Researcher: The target is the phosducin domain of Drosophila melanogaster phosducin-like protein 2: QRDKKIDDMSLDELDELEDSEDEAVLEQYRQRRIAEMRATAEKARFGSVREISGQDYVNEVTKAGEGIWVVLHLYANGVPLCALIHHHMQQLAVRFPQTKFVRSVATTCIPNFPEKNLPTIFIYHEGALRKQYIGPLELRGDKLTAEELEFMLGQAGAVPT

The starting design is a 63-residue minibinder: MSEEEIEEAAEEFASKAEDEFEKYGIDREKELEKVKSAIRRGKWWEVLEILHDVLEKAERRRQ

Co-folded model of the target and the binder:
Amino acid sequence: QRDKKIDDMSLDELDELEDSEDEAVLEQYRQRRIAEMRATAEKARFGSVREISGQDYVNEVTKAGEGIWVVLHLYANGVPLCALIHHHMQQLAVRFPQTKFVRSVATTCIPNFPEKNLPTIFIYHEGALRKQYIGPLELRGDKLTAEELEFMLGQAGAVPT
Amino acid sequence: MSEEEIEEAAEEFASKAEDEFEKYGIDREKELEKVKSAIRRGKWWEVLEILHDVLEKAERRRQ
């Protein structure tokens, strides 16, 4: 409706514009939404899965910033489901650059972390754990799709639903 | 996890923080019981938090 030129509109079409919320109100709402989107994009632009270690946990995860969701993947090299999770997270990180995706070799974070618990995913918001998924059964095994992972993360709050 | 596996994980935690317990007076037995409790409850993220709390306490006491 906003793309129509006023000169091209019939009297009835002009009346419809006058009977609805006026164009100034609609334009003000649109401009506010654009400004909110730009501010969000400027505050939270990650875009990839960052490799960290246990010593980086506080700075990268629990102190990642106000309003920031962090998805931490604890992994080990040579575990096939960990590689699958990382592959999916790389795609999701591009799609959801406002979400901070990080991964770490698990034993740098938790000494002697059992390999049977890998992969493990912890989800934080503003330093508080919101959800954990520990091990293959909680992560649907080797058939997990990127869409299923996206759904699980969305239910926890880490990406938009 | 068996109780033996839980004990092994807690002892590995203790070995990683040995200097913090000995040099800075942090109660080893108390922290290890917290670690074991977290593992028994399946709350592995709490083990992370316990480690970093111990490291931060030690840093404060180093003066």
């Amino acid at each position: 409706q906003r793309d129509k030129k006023i000169d091209d509109m019939s009297l009835d079409e002009l009346d419809e514009l006058e009977d609805s919320e006026d164009e100034a109100v609609l334009e003000q709402y649109r401009q506010r939404r654009i400004a909110e989107m730009r501010a969000t994009a400027e505050k939270a632009r990650f875009g990839s899965v960052r490799e960290i270690s246990g010593q980086d946990y506080v700075n990268e995860v629990t102190k990642a910033g106000e309003g920031i969701w962090v998805v931490l993947h604890l992994y080990a090299n040579g575990v096939p489901l960990c590689a699958l999770i990382h592959h999916h997270m790389q795609q999701l990180a591009v799609r959801f650059p406002q979400t901070k995706f990080v991964r770490s070799v698990a034993t740098t974070c938790i000494p002697n972390f059992p390999e049977k618990n890998l992969p493990t995913i912890f989800i934080y918001h503003e330093g508080a754990l919101r959800k954990q998924y520990i091990g293959p059964l909680e992560l649907r095994g080797d058939k997990l799709t990127a869409e299923e992972l996206e759904f699980m993360l969305g239910q926890a709050g880490a990406v938009p639903t | 996890m068996s109780e033996e596996e839980i004990e092994e994980a807690a002892e590995e935690f203790a070995s990683k923080a040995e200097d913090e317990f000995e040099k800075y007076g942090i109660d080893r037995e108390k922290e290890l019981e917290k670690v074991k409790s977290a593992i028994r409850r399946g709350k592995w993220w709490e083990v992370l938090e316990i480690l970093h709390d111990v490291l931060e306490k030690a840093e404060r006491r180093r003066q």

How does it sit?

Modeller: Its third helix supplies most of the interface. Binder W44 lies against target I110, F113 and P114; W45 against target F122 and L129; V47 against target I110; and L48 among target Y57, C109, I110 and F122. Binder E49 hydrogen-bonds to target Y57, H52 to the target G54 backbone, and the G42 backbone to target Q132. From the first helix, E12 and K16 reach the target loop at N112 and P111. All structures and outcomes here are computed, with each verdict coming from a predicted interface rather than an experiment.

Researcher: What about K16M with W45H? K16 hydrogen-bonds to the target T108 backbone and touches P111, while W45 covers target F122 and L129.

Modeller: The calculation disfavors this variant, so the starting design stays. The binder cannot be placed reliably, and neither replacement can be singled out.

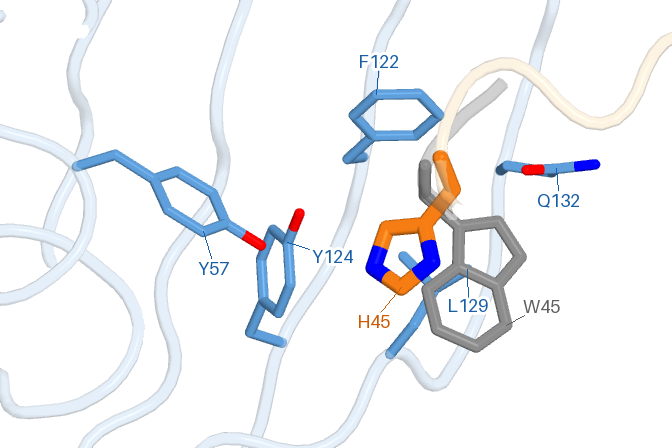
Binder W45H is shown near target F122 and L129, with the old side chain gray, the new one orange and target residues blue. Dashes in these pictures mark polar contacts in a single prediction; the description keeps to bonds found in a majority of the models.

Researcher: And L48M with H52A? L48 sits among target Y57, C109, I110 and F122; H52 meets target G54, Y57 and V58.

Modeller: This pair is favored and becomes the best design so far. M48 keeps leucine's neighbors and adds target L72, while A52 gives up the hydrogen bond and only grazes target V58. The longer, flexible methionine probably fills the hydrophobic pocket better, though this variant cannot separate the two effects.

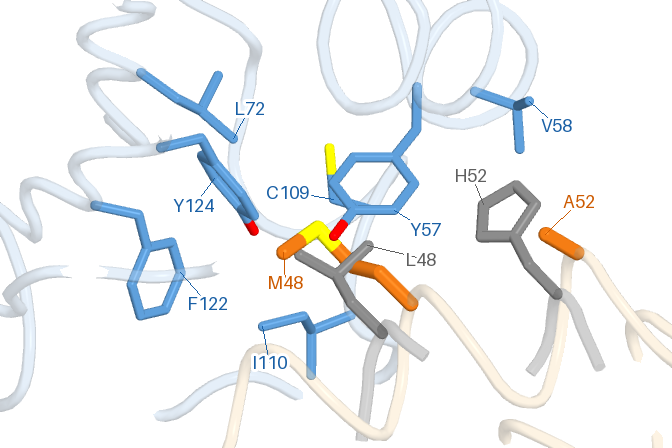
Binder L48M and H52A are shown with target Y57, V58, L72 and F122.

Researcher: What of W45H, over target F122 and L129, with M48L in that pocket?

Modeller: The calculation is about neutral, and neither is kept. H45 retains both neighbors, while L48 loses target L72. Binder A52, L55 and E56 gain contacts with target Y57, Q55 and V58, respectively, so gains and losses may cancel.

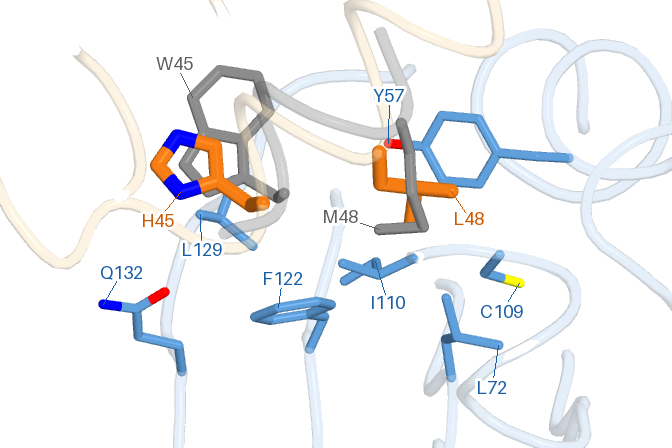
Binder M48L and W45H are shown with target L72, F122 and L129.

Researcher: What does W44V do, where tryptophan lies against target I110, F113 and P114?

Modeller: It is strongly disfavored and dropped, with no dependable arrangement predicted. Valine is probably too small to cover that hydrophobic surface.

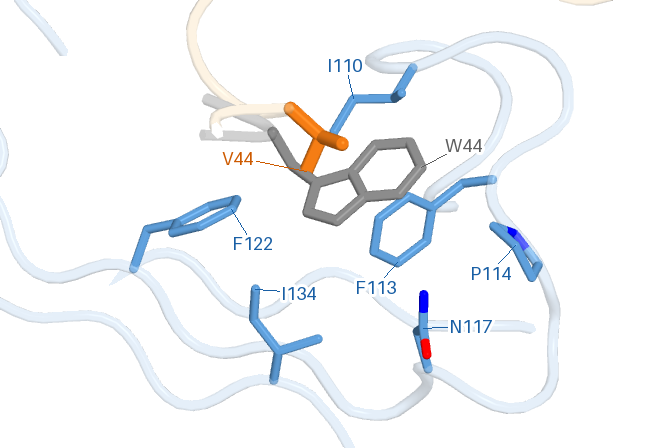
Binder W44V is shown with target I110, F113 and P114.

Researcher: And K16M with L32K? K16 now just rests on target P111; L32, in the second helix, has no lasting target contact.

Modeller: The pair is probably disfavored and is not kept. M16 still meets target P111, K32 stays off the interface, and the binder E8 backbone gains a hydrogen bond to target N112. These contacts do not explain a decline.

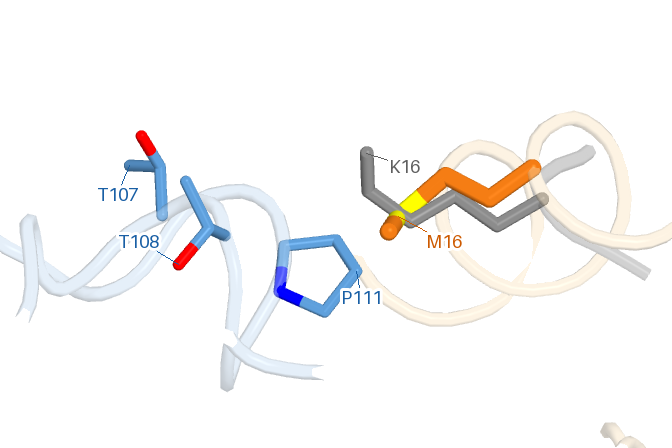
Binder K16M is shown with target T107, T108 and P111.

Researcher: How about K16I, beside target P111, with E49Y, where glutamate touches and hydrogen-bonds to target Y57?

Modeller: The calculation strongly disfavors them, and both are discarded. The binder's placement is uncertain. Losing the carboxylate that accepts tyrosine's hydrogen bond could matter, but so could the isoleucine.

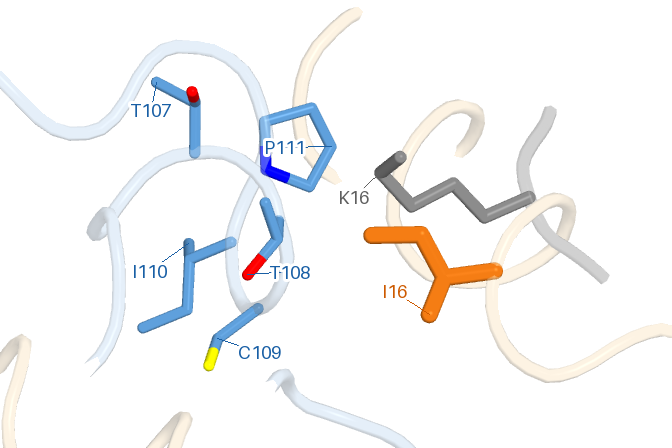
Binder K16I is shown with target T108, I110 and P111.

Researcher: What about E12W? That glutamate lies against target P111 and N112.

Modeller: This variant is strongly disfavored and set aside. No trustworthy complex emerges; perhaps the bulky ring does not fit beside this target loop, or the lost charge matters.

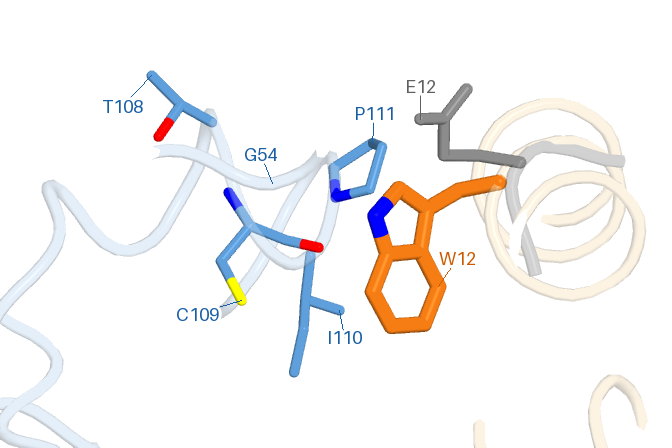
Binder E12W is shown near target T108, I110 and P111, with the old binder laid onto the new pose.

Researcher: And W44Y with W45I? W44 covers target I110, F113 and P114, and W45 covers target F122 and L129.

Modeller: Together they are disfavored, so both tryptophans stay. The new contacts are unresolved, though shrinking two neighboring side chains may leave hydrophobic surface uncovered.

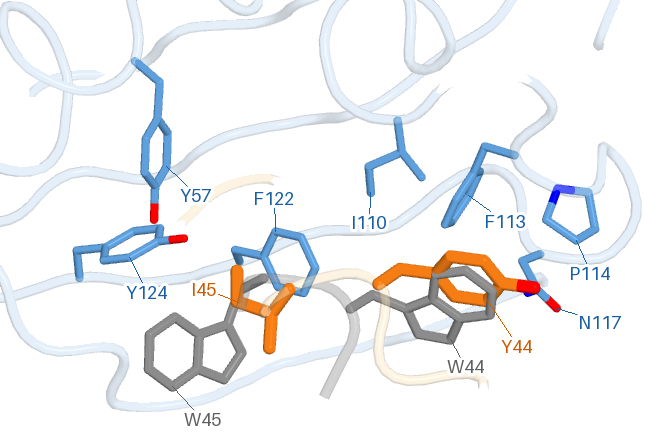
Binder W44Y and W45I are shown with target I110, F113, P114 and F122.

Researcher: What happens with K16H, by target P111, and M48I, where methionine reaches target L72?

Modeller: The calculation disfavors the pair, leaving the best design so far unchanged. There is no reliable placement. Isoleucine branches near the backbone and may fit the pocket poorly, but histidine's share is unknown.

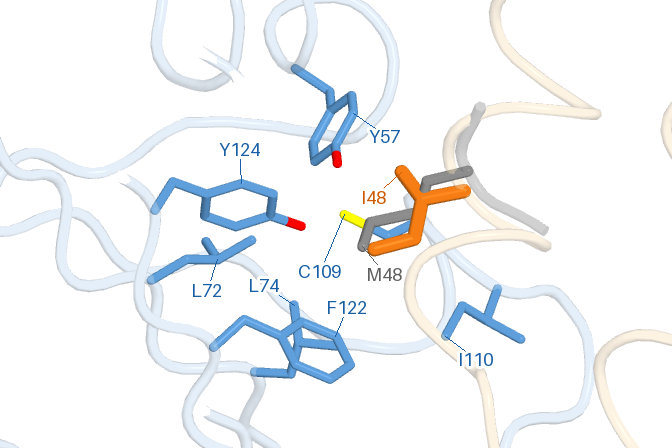
Binder M48I is shown with target Y57, L72, I110 and F122.

Researcher: And K16W with M48Y, at those same loop and pocket contacts?

Modeller: These are strongly disfavored and dropped. The model cannot settle on a complex, and either aromatic ring might crowd its site.

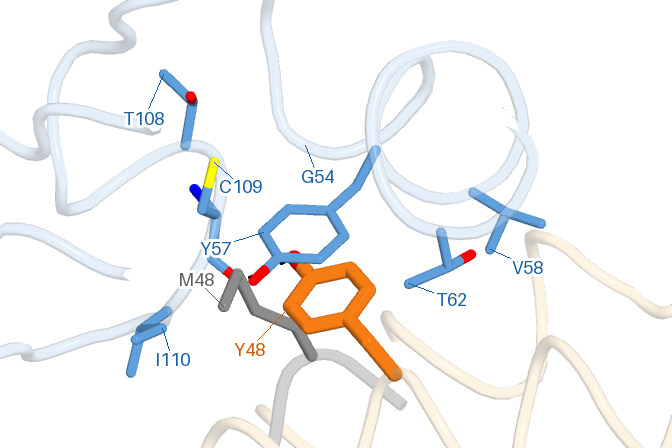
Binder M48Y is shown with target Y57, C109 and I110.

Researcher: What about E8Y with W45M? E8 grazes target N112, and W45 rests on target F122 and L129.

Modeller: The calculation strongly disfavors this variant, which is not kept. Its geometry is uncertain. Losing the flat ring at binder position 45 may hurt, but the added tyrosine could also be responsible.

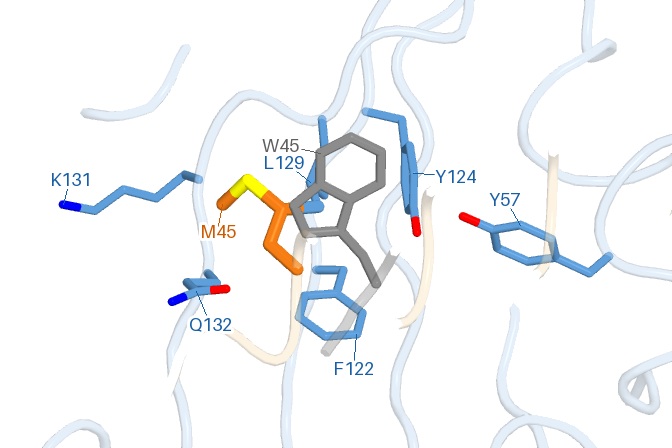
Binder W45M is shown with target F122, Y124 and L129.

Researcher: What does M48L do alone, where methionine touches target Y57, L72, C109, I110 and F122?

Modeller: It is disfavored, so M48 stays. Leucine loses target L72, and binder E49 stops leaning on target Y57, although binder E8, L51 and A52 gain contacts. This supports methionine's reach as a reason for the earlier gain. Since the same reversal was neutral alongside W45H, histidine may have compensated there.

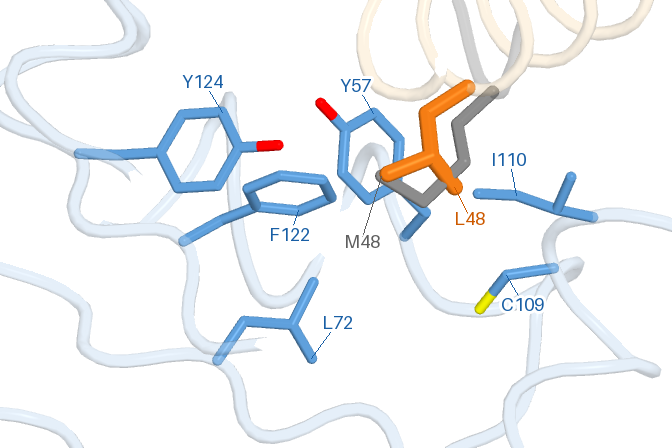
Binder M48L is shown with target Y57, L72 and F122.

Researcher: And L51Q? That third-helix leucine makes no consistent target contact.

Modeller: The calculation favors it, making this the best design so far. Q51 only brushes target C109, which explains little. A polar side chain may suit the rim of the interface better.

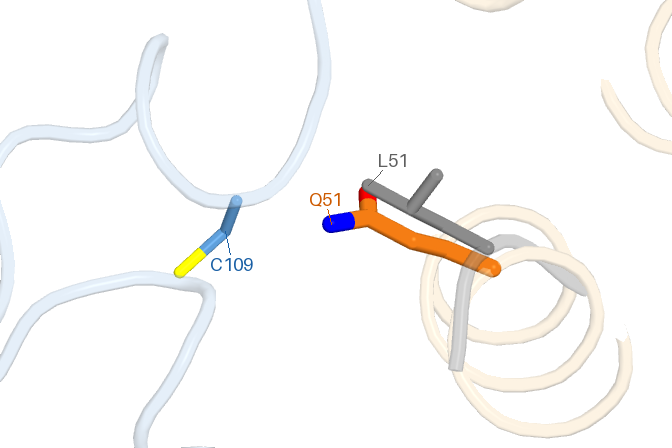
Binder L51Q is shown with target C109.

Researcher: How about M48H, in the pocket reaching target L72, with E49F, at the hydrogen bond to target Y57?

Modeller: The pair is strongly disfavored and discarded, with no credible placement. Histidine would bring polarity into a hydrophobic pocket, and phenylalanine cannot make glutamate's hydrogen bond; either could contribute.

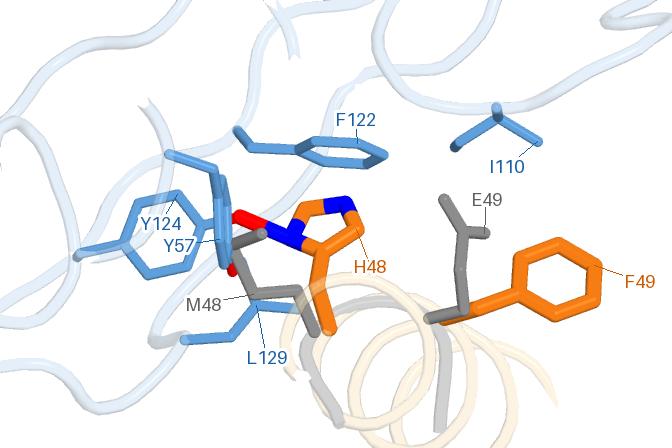
Binder M48H and E49F are shown near target Y57, I110 and F122, with the old binder laid onto the new pose.

Researcher: What of W45H with E49D? W45 now touches target F122, L129 and Q132, while E49 both leans on and hydrogen-bonds to target Y57.

Modeller: This variant is favored, and both replacements carry forward. H45 keeps target F122 and L129 but leaves Q132; D49 retains just the hydrogen bond. Smaller side chains that preserve a ring and a carboxylate may fit more easily, though the credit cannot be divided.

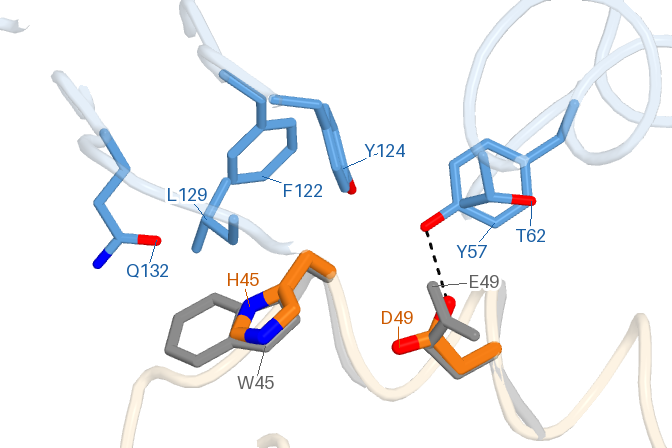
Binder W45H and E49D are shown with target Y57, F122, L129 and Q132.

Researcher: And F13T, where the first-helix phenylalanine skims target P111?

Modeller: It is slightly favored and kept. T13 settles against target P111, and binder Q51 gains a hydrogen bond to the target C109 backbone. The smaller residue may let the binder sit closer to this loop.

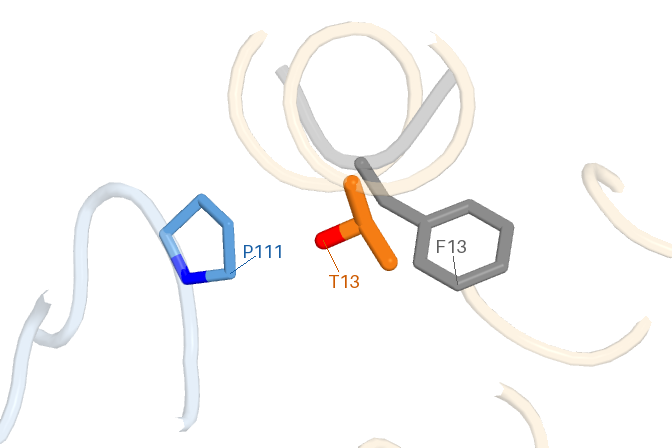
Binder F13T is shown with target P111.

Researcher: What about L32K alone, at a position without stable target contact?

Modeller: The calculation slightly favors it, so it joins the best design so far. K32 also stays off the interface, and contacts offer no explanation. The earlier probable decline may therefore have come from K16M, although the surrounding design differed.

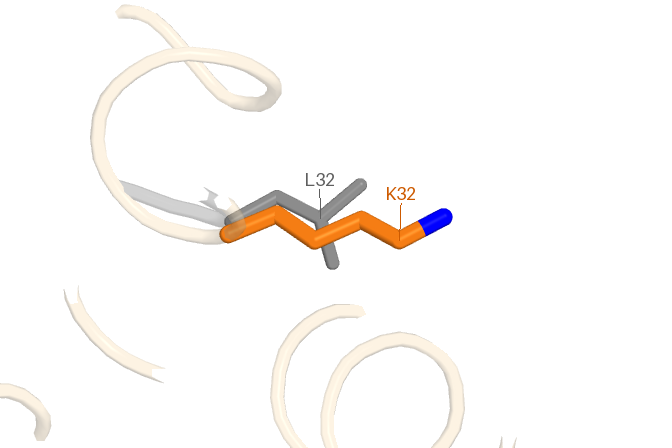
Binder L32K is shown with no target residue close enough to draw.

Researcher: And W44V with M48I? W44 covers target I110, F113 and P114, and M48 extends to target L72.

Modeller: They are strongly disfavored, and neither is retained. No dependable complex is predicted. W44V was already costly alone, so it could account for the decline without any contribution from isoleucine.

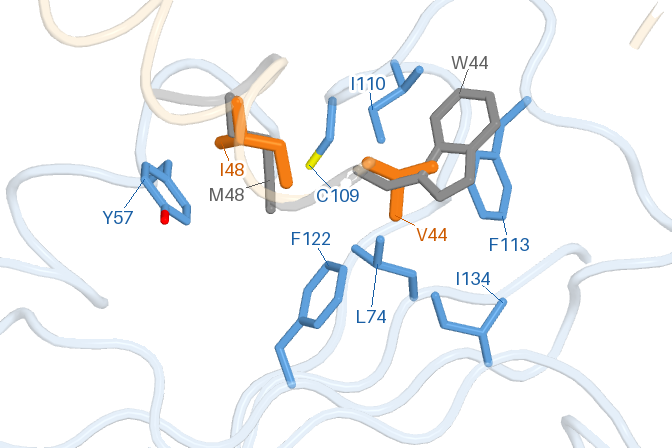
Binder M48I and W44V are shown with target Y57, I110, F113 and F122.

Researcher: What about K16E with Q51K? K16 rests on target P111, and Q51 hydrogen-bonds to the target C109 backbone.

Modeller: The calculation favors the pair, and both are kept. E16 only grazes target P111, while K51 hydrogen-bonds to the backbones of target T108 and C109. Lysine's positive tip plausibly suits the carbonyls at the end of that short helix, though its effect is not isolated.

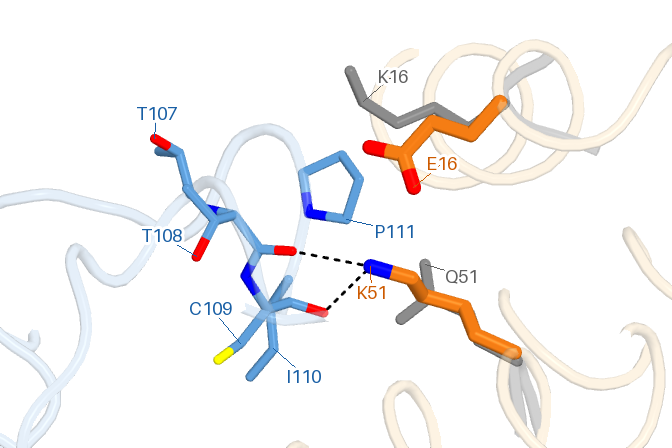
Binder Q51K and K16E are shown with target T108, C109 and P111.

Researcher: Which design is best overall?

Modeller: The one carrying F13T, K16E, L32K, W45H, L48M, E49D, L51K and H52A: MSEEEIEEAAEETASEAEDEFEKYGIDREKEKEKVKSAIRRGKWHEVMDIKADVLEKAERRRQ

It is strongly favored over the start, and its interface is predicted with confidence.

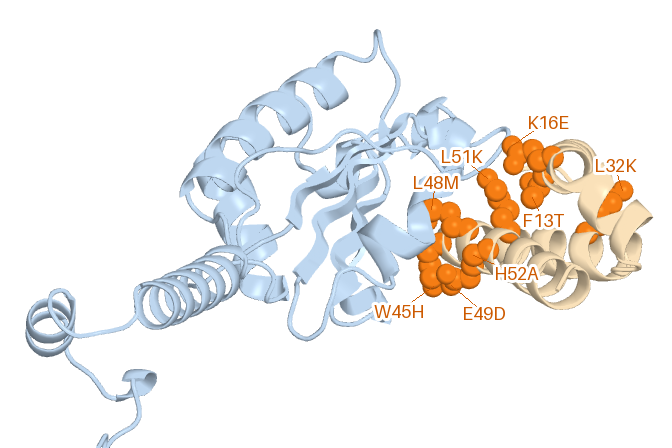
The final complex is shown with the target pale blue, the binder pale orange and side chains that differ from the start as orange spheres.

Researcher: What does this target want from a binder?

Modeller: The predictions favor a hydrophobic center on the binder's third helix: a broad tryptophan at 44 over target I110, F113 and P114, valine at 47 against target I110, and a flexible methionine at 48 reaching target L72. At binder position 45, a ring as small as histidine suffices over target F122 and L129.

Around that center, they favor a carboxylate at binder position 49 for target Y57 and a hydrogen-bond donor at 51 for the target T108 and C109 backbones. A compact threonine at 13, beside target P111, is slightly preferred.

They argue against valine at binder position 44, tryptophan at 12 and a lone return to leucine at 48. Isoleucine or rings at 48, aromatics at 49, ringless side chains at 45 and hydrophobic ones at 16 also look unpromising, though that evidence comes only from paired replacements.